# Redesigning a nanobody against a DUF7793 protein

The target is a DUF7793 domain-containing protein from Imperialibacter.

Target sequence: MIENQYIKIWVEDNIMFGYYKVDEVSLEVANHMITTRVEACGEKTYPFLGDVSSVKTITKDARSAFAEGEGIKNMNACALVVGSPVNRLLGNFFLSVSKPTIPTRLFTSQEDALSWLSTFKKEKVD

Starting nanobody, numbered sequentially rather than by an antibody scheme: QVQLQESGGGLVQPGGSLRLSCAASGRLSSERLTSWFRQAPGKEREFVATAFSGSGGTFYADSVQGRFTVSRDNAKNTVYLQMNSLKPEDTAVYYCAILQDDDSGIAKLYWGQGTQVTVSS

Every structure and outcome here is a prediction, and none rests on measured binding.

## Round 1: S55Y and L109K

The binder's S55, in CDR2, grazes target K99, while L109, in CDR3, rests against target V86. With both replaced, the variant scores far below the parent, here the starting design, and is dropped.

No reliable complex emerges, so new contacts cannot be assigned. A charged lysine is probably a poor partner for valine, though the bulky tyrosine could also be responsible.

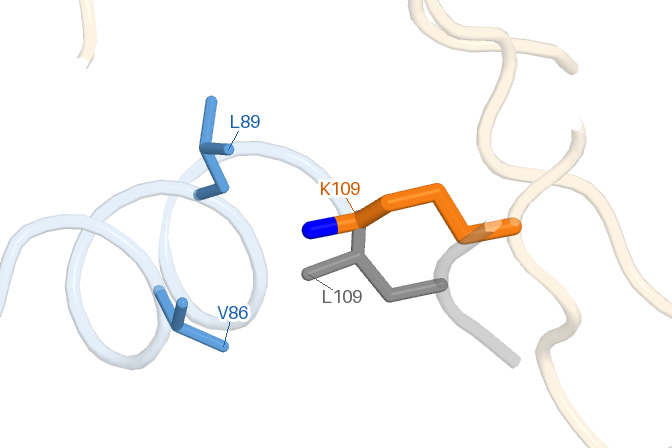
L109K beside target V86 and L89, with the old side chain in gray, the new one in orange and target residues in blue. In every panel, a dashed line is a polar contact in that particular model; the discussion ignores those that don't recur across predictions.

## Round 2: L99F and A107W

Both positions lie in CDR3, where L99 meets target L89, L90 and F93, and A107 also meets F93. The pair of replacements is predicted to be severely damaging, and the parent stays.

The model cannot place this variant with confidence. Although aromatic rings suit a hydrophobic surface in principle, these two may need more room than it offers.

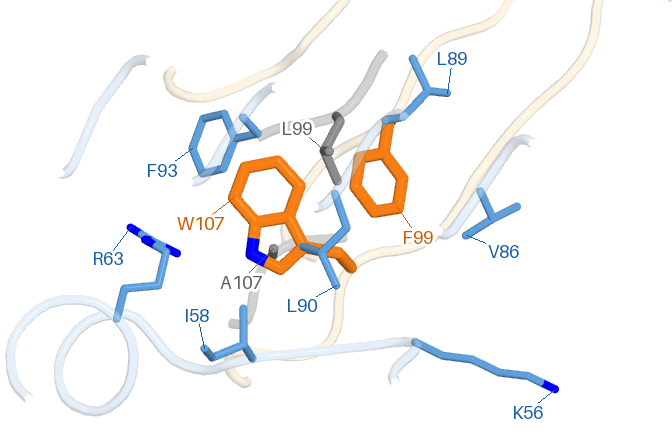
A107W and L99F near target I58, L89, L90 and F93.

## Round 3: L33I and A107P

In CDR1, the binder's L33 lies across target L89, N92 and F93, the last shared with A107. Predicted binding is essentially unchanged, so the parent is kept.

I33 retains the leucine's partners, and P107 trades F93 for target I58 and L90. Binder S35 loses its contact with L89. These compact, nonpolar side chains seem to rearrange the fit without a net benefit.

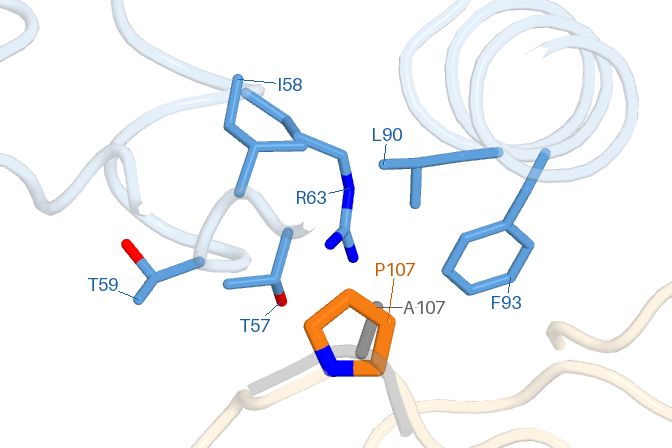
A107P among target I58, L90 and F93.

## Round 4: S35F and L109W

The binder's small CDR1 residue S35 sits against target L89, and L109 against V86. The result is a large predicted loss, and neither replacement is retained.

The binding mode becomes uncertain. Each side chain grows considerably, so crowding against the target's helical surface is a plausible cause, but the two effects cannot be separated.

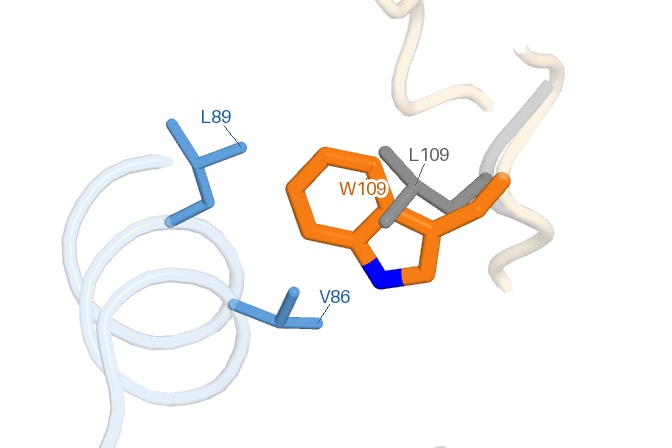
L109W near target V86 and L89, with the variant laid onto the parent's pose.

## Round 5: S35N and D101N

Binder S35 contacts target L89, while D101, in CDR3, forms a salt bridge with target R63 and leans on F93. This variant ranks far lower than the parent and is discarded.

No dependable pose is found. Asparagine resembles aspartate in shape but lacks the charge that a salt bridge requires. That may explain the result, as may the larger side chain at 35.

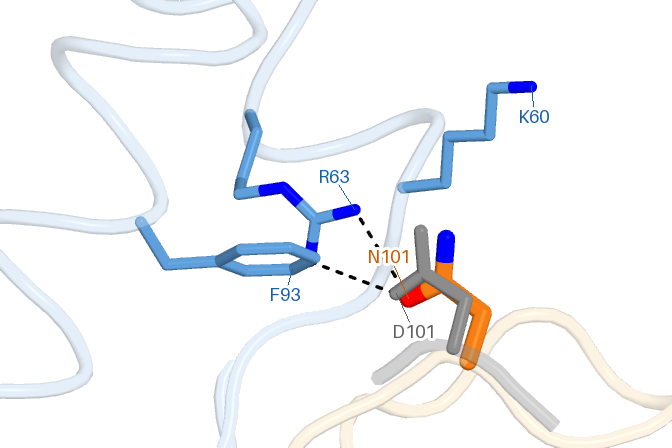
D101N with target K60, R63 and F93.

## Round 6: T50A, F52Y, F59Q and Q100V

In CDR2, the binder's T50 contacts target L89, F52 contacts S96, and F59 contacts N92. Q100, in CDR3, only brushes target F93. Together the replacements reduce predicted binding, leaving the parent in place.

A50 has no consistent partner, and Q59 only skims N92. Y52 still meets S96, V100 remains marginal, and the binder's framework residue F47 gains target R88. Thinner packing at 50 and 59 is a likely contributor to the loss.

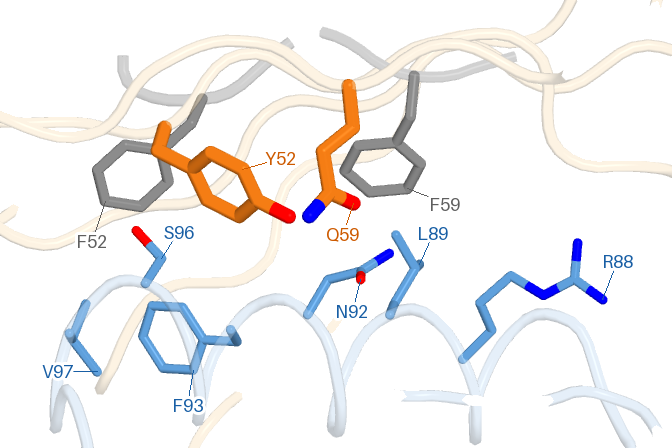
F52Y and F59Q near target N92, S96 and V97.

## Round 7: F52Y and A107P

Binder F52 rests on target S96, and A107 on target F93. The combination is predicted to be advantageous, and it becomes the new parent.

Y52 now reaches target V97 as well as S96, while P107 again settles against I58 and L90. Binder E31 also gains a salt bridge with target K60. Wider coverage probably helps, and proline may steady CDR3. Both replacements appeared earlier in other combinations without a gain, so neither can take sole credit.

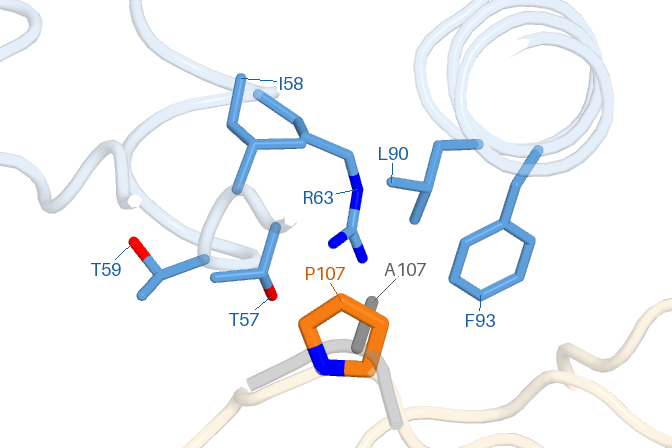
A107P facing target I58, L90 and F93.

## Round 8: R32K, L33F, F59Y and L99T

The parent's R32, in CDR1, grazes target F93. Its L33 meets N92 and F93, F59 meets N92, and L99 meets L89, L90 and F93. Predicted binding is sharply reduced, and the parent stands.

The complex cannot be modelled reliably. Threonine is shorter and more polar than leucine, and the larger phenylalanine at 99 also belonged to a losing variant, so that position may need a close fit. A ring at 33 could add crowding.

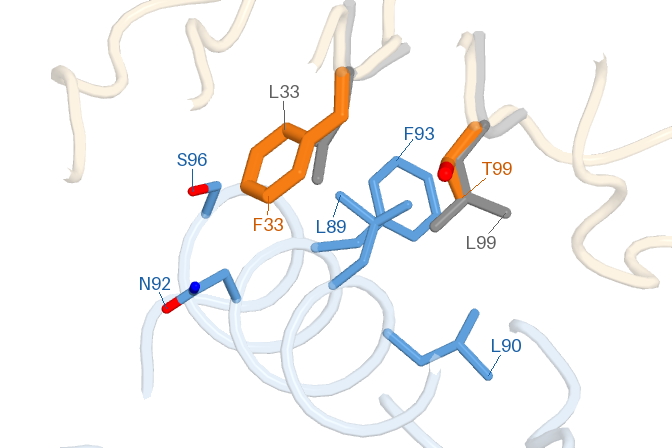
L33F and L99T around target L89, L90, N92 and F93.

## Round 9: R32G, F59Q, D101G and I106W

Binder R32 brushes target F93, and F59 lies against N92. In CDR3, D101 pairs with target R63 and contacts K60 and F93, while I106 skims the target loop at T57 and T59. The variant scores far below the parent and is set aside.

Its placement is unresolved. As in round 5, the negative charge at 101 is gone, and two new glycines may also loosen the loops. With four replacements, the cause remains open.

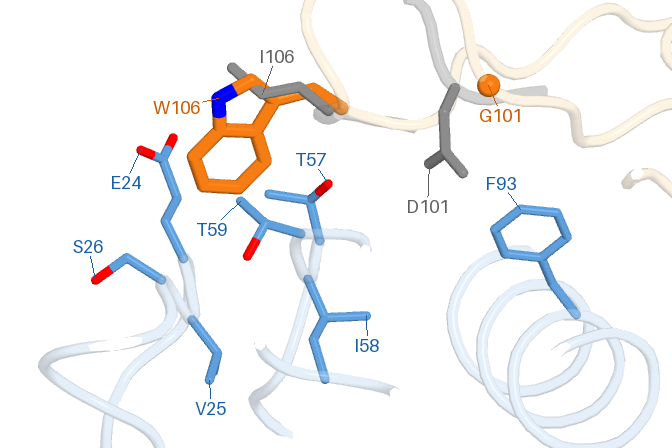
I106W and D101G near target T57, I58, T59 and F93.

## Round 10: T50N and L109I

In this parent, T50 makes only light contact with target L89 and N92, and L109 rests on V86. Predicted binding is improved, and both replacements are carried forward.

N50 just brushes N92, whereas I109 spans target V86 and L89. The binder's framework residue W111 also reaches L89, although E31 loses target V97. Better hydrophobic packing around L89 is a reasonable explanation, but the contribution of N50 is not isolated.

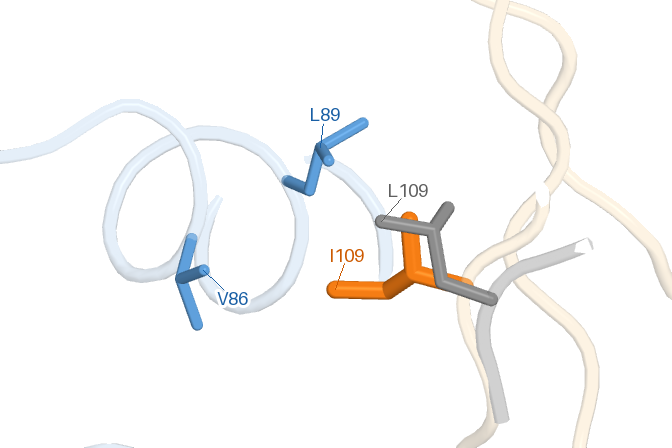
L109I next to target V86 and L89.

## Round 11: L33I and G57L

The binder's L33 contacts target N92 and F93, and G57, in CDR2, passes lightly over target S96. The pair is predicted to be strongly damaging, so the round 10 design remains the parent.

I33 keeps the same partners, but L57 finds no stable one. Binder S55 loses a backbone hydrogen bond to target K99, and F59 loses target L95. Glycine permits backbone shapes that leucine disfavors, so G57L may distort CDR2, particularly as L33I was part of a tolerated pair in round 3.

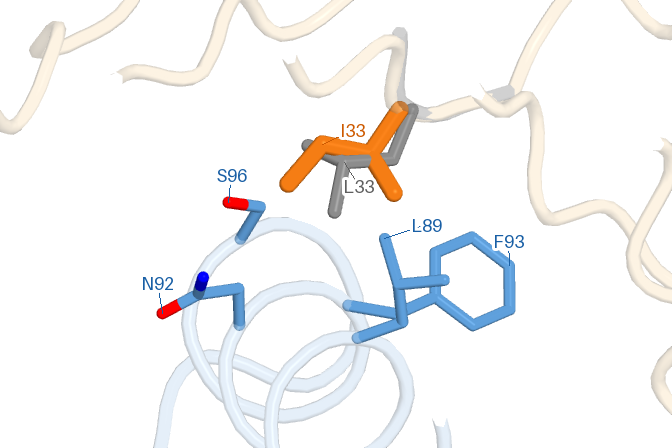
L33I alongside target L89, N92 and F93.

## Round 12: S29A, G57L, K108V and I109L

Neither S29 in CDR1 nor K108 in CDR3 consistently touches the target. Binder G57 grazes target S96, and I109 covers V86 and L89. A large predicted loss follows, and the parent is unchanged.

A29 and V108 still lack steady partners, and L57 only skims S96. L109 keeps L89 but gives up V86. Binder L33 gains L89, while W111 loses it and F59 again loses target L95. That repeated loss strengthens the suspicion that leucine at 57 unsettles CDR2, though weaker packing around 109 may contribute.

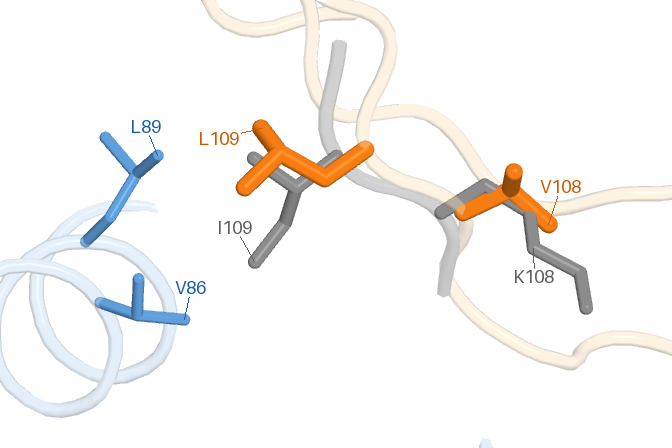
I109L and K108V near target V86 and L89.

## Round 13: L33Y, S35V, A97V and P107H

Binder L33 meets target N92 and F93, and S35 lightly touches L89. In CDR3, A97 has no steady partner, while P107 lies against target I58 and L90. This variant ranks far lower and is not kept.

No trustworthy arrangement is predicted. All four side chains become larger, which suggests overfilling, in line with the earlier losses involving bulkier residues at 33, 35 and 107.

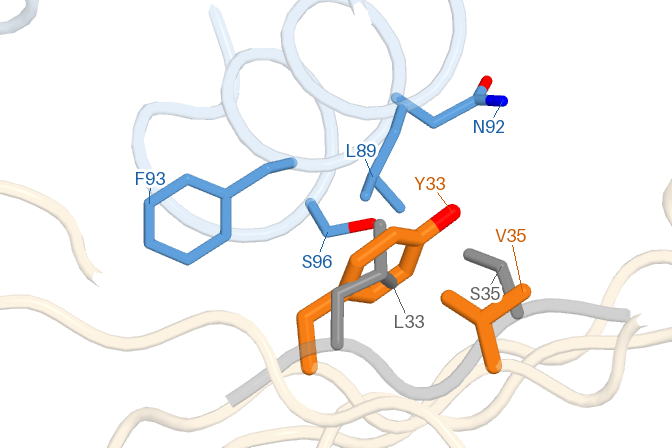
L33Y and S35V near target L89, N92 and F93.

## Round 14: R32Y, L33I, G56P and K108E

The parent's R32 brushes target F93, and L33 contacts N92 and F93. G56, in CDR2, and K108 make no lasting contact. The variant scores above the parent and takes its place.

I33 adds target L89, and P56 forms a backbone hydrogen bond with target K99 as binder S55 loses its own. Y32 stays peripheral, and E108 has no regular partner. Elsewhere, binder S35 gains a hydrogen bond to target N92, while framework residues F37 and R45 reach target R88 and P85, respectively. Proline may hold CDR2 in a useful shape, but the gain belongs to the set, given the mixed history of L33I.

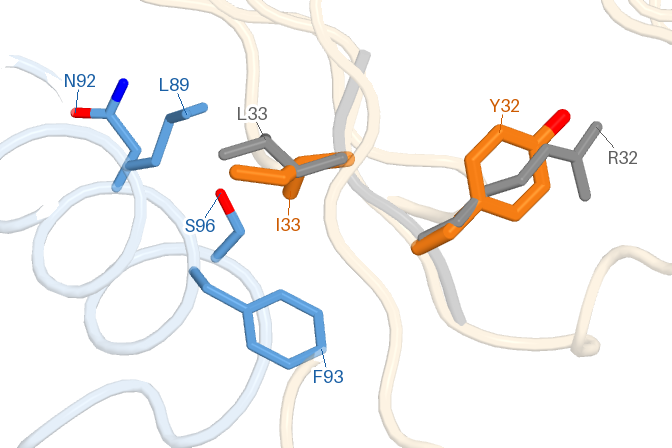
L33I and R32Y beside target L89, N92 and F93.

## Round 15: Y32R, S55T, A97S and G105D

Binder Y32 and S55 graze target F93 and K99, respectively. A97 now contacts target L89, and G105, in CDR3, forms a backbone-to-backbone hydrogen bond with target K60. Predicted binding is greatly reduced, and the parent is retained.

R32, T55 and S97 keep their predecessors' contacts, and D105 preserves the hydrogen bond while also pressing against K60. However, binder I33 loses L89, and the hydrogen bonds from S35 to target N92 and from N50 to target S96 disappear. The binder may shift slightly, but the local contacts do not reveal which replacement is responsible.

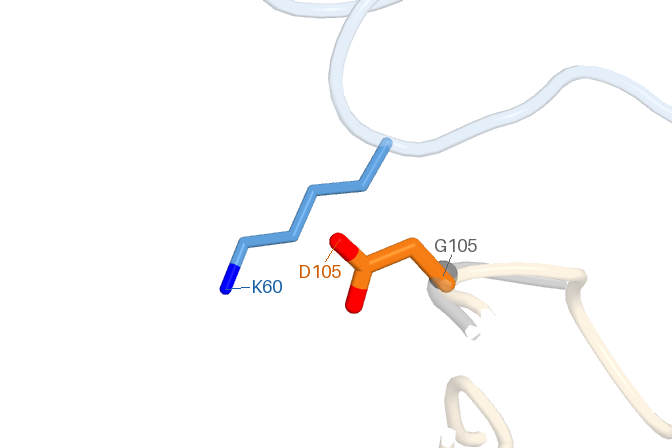
G105D next to target K60.

## The resulting design

The round 14 design is the best overall, ranking far higher than the start with a confidently predicted interface. It carries R32Y, L33I, T50N, F52Y, G56P, A107P, K108E and L109I.

Final sequence: QVQLQESGGGLVQPGGSLRLSCAASGRLSSEYITSWFRQAPGKEREFVANAYSGSPGTFYADSVQGRFTVSRDNAKNTVYLQMNSLKPEDTAVYYCAILQDDDSGIPEIYWGQGTQVTVSS

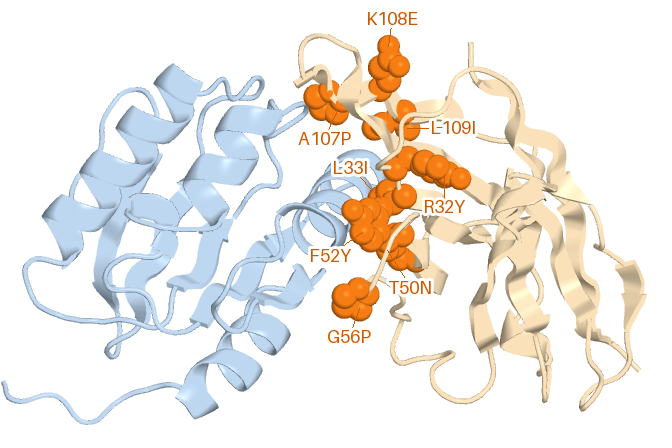
The whole final complex, with the target in pale blue, the binder in pale orange and side chains that differ from the start as orange spheres.

## What this target wants from a binder

The predictions favor compact nonpolar side chains over the target's helical patch of V86, L89, L90 and F93. Binder I33, A97, L99, P107 and I109 supply them, with P107 also reaching target I58. Aromatic residues fit around this center: Y52 at target S96 and V97, F59 at N92 and L95, and framework F37, F47 and W111 along P85, R88 and L89.

The favored polar contacts are an acidic D101 opposite target R63, a small S35 bonding to N92, and N50 bonding to S96. The backbones at binder 56 and 105 add hydrogen bonds to target K99 and K60.

The predictions argue against rings such as phenylalanine or tyrosine at binder 33, enlarging 35, swapping out L99, removing the charge at 101, leucine in place of G57, bulky aromatics at 107, and lysine or tryptophan at 109. Every replacement was tested alongside others, so these preferences remain inferences from combinations.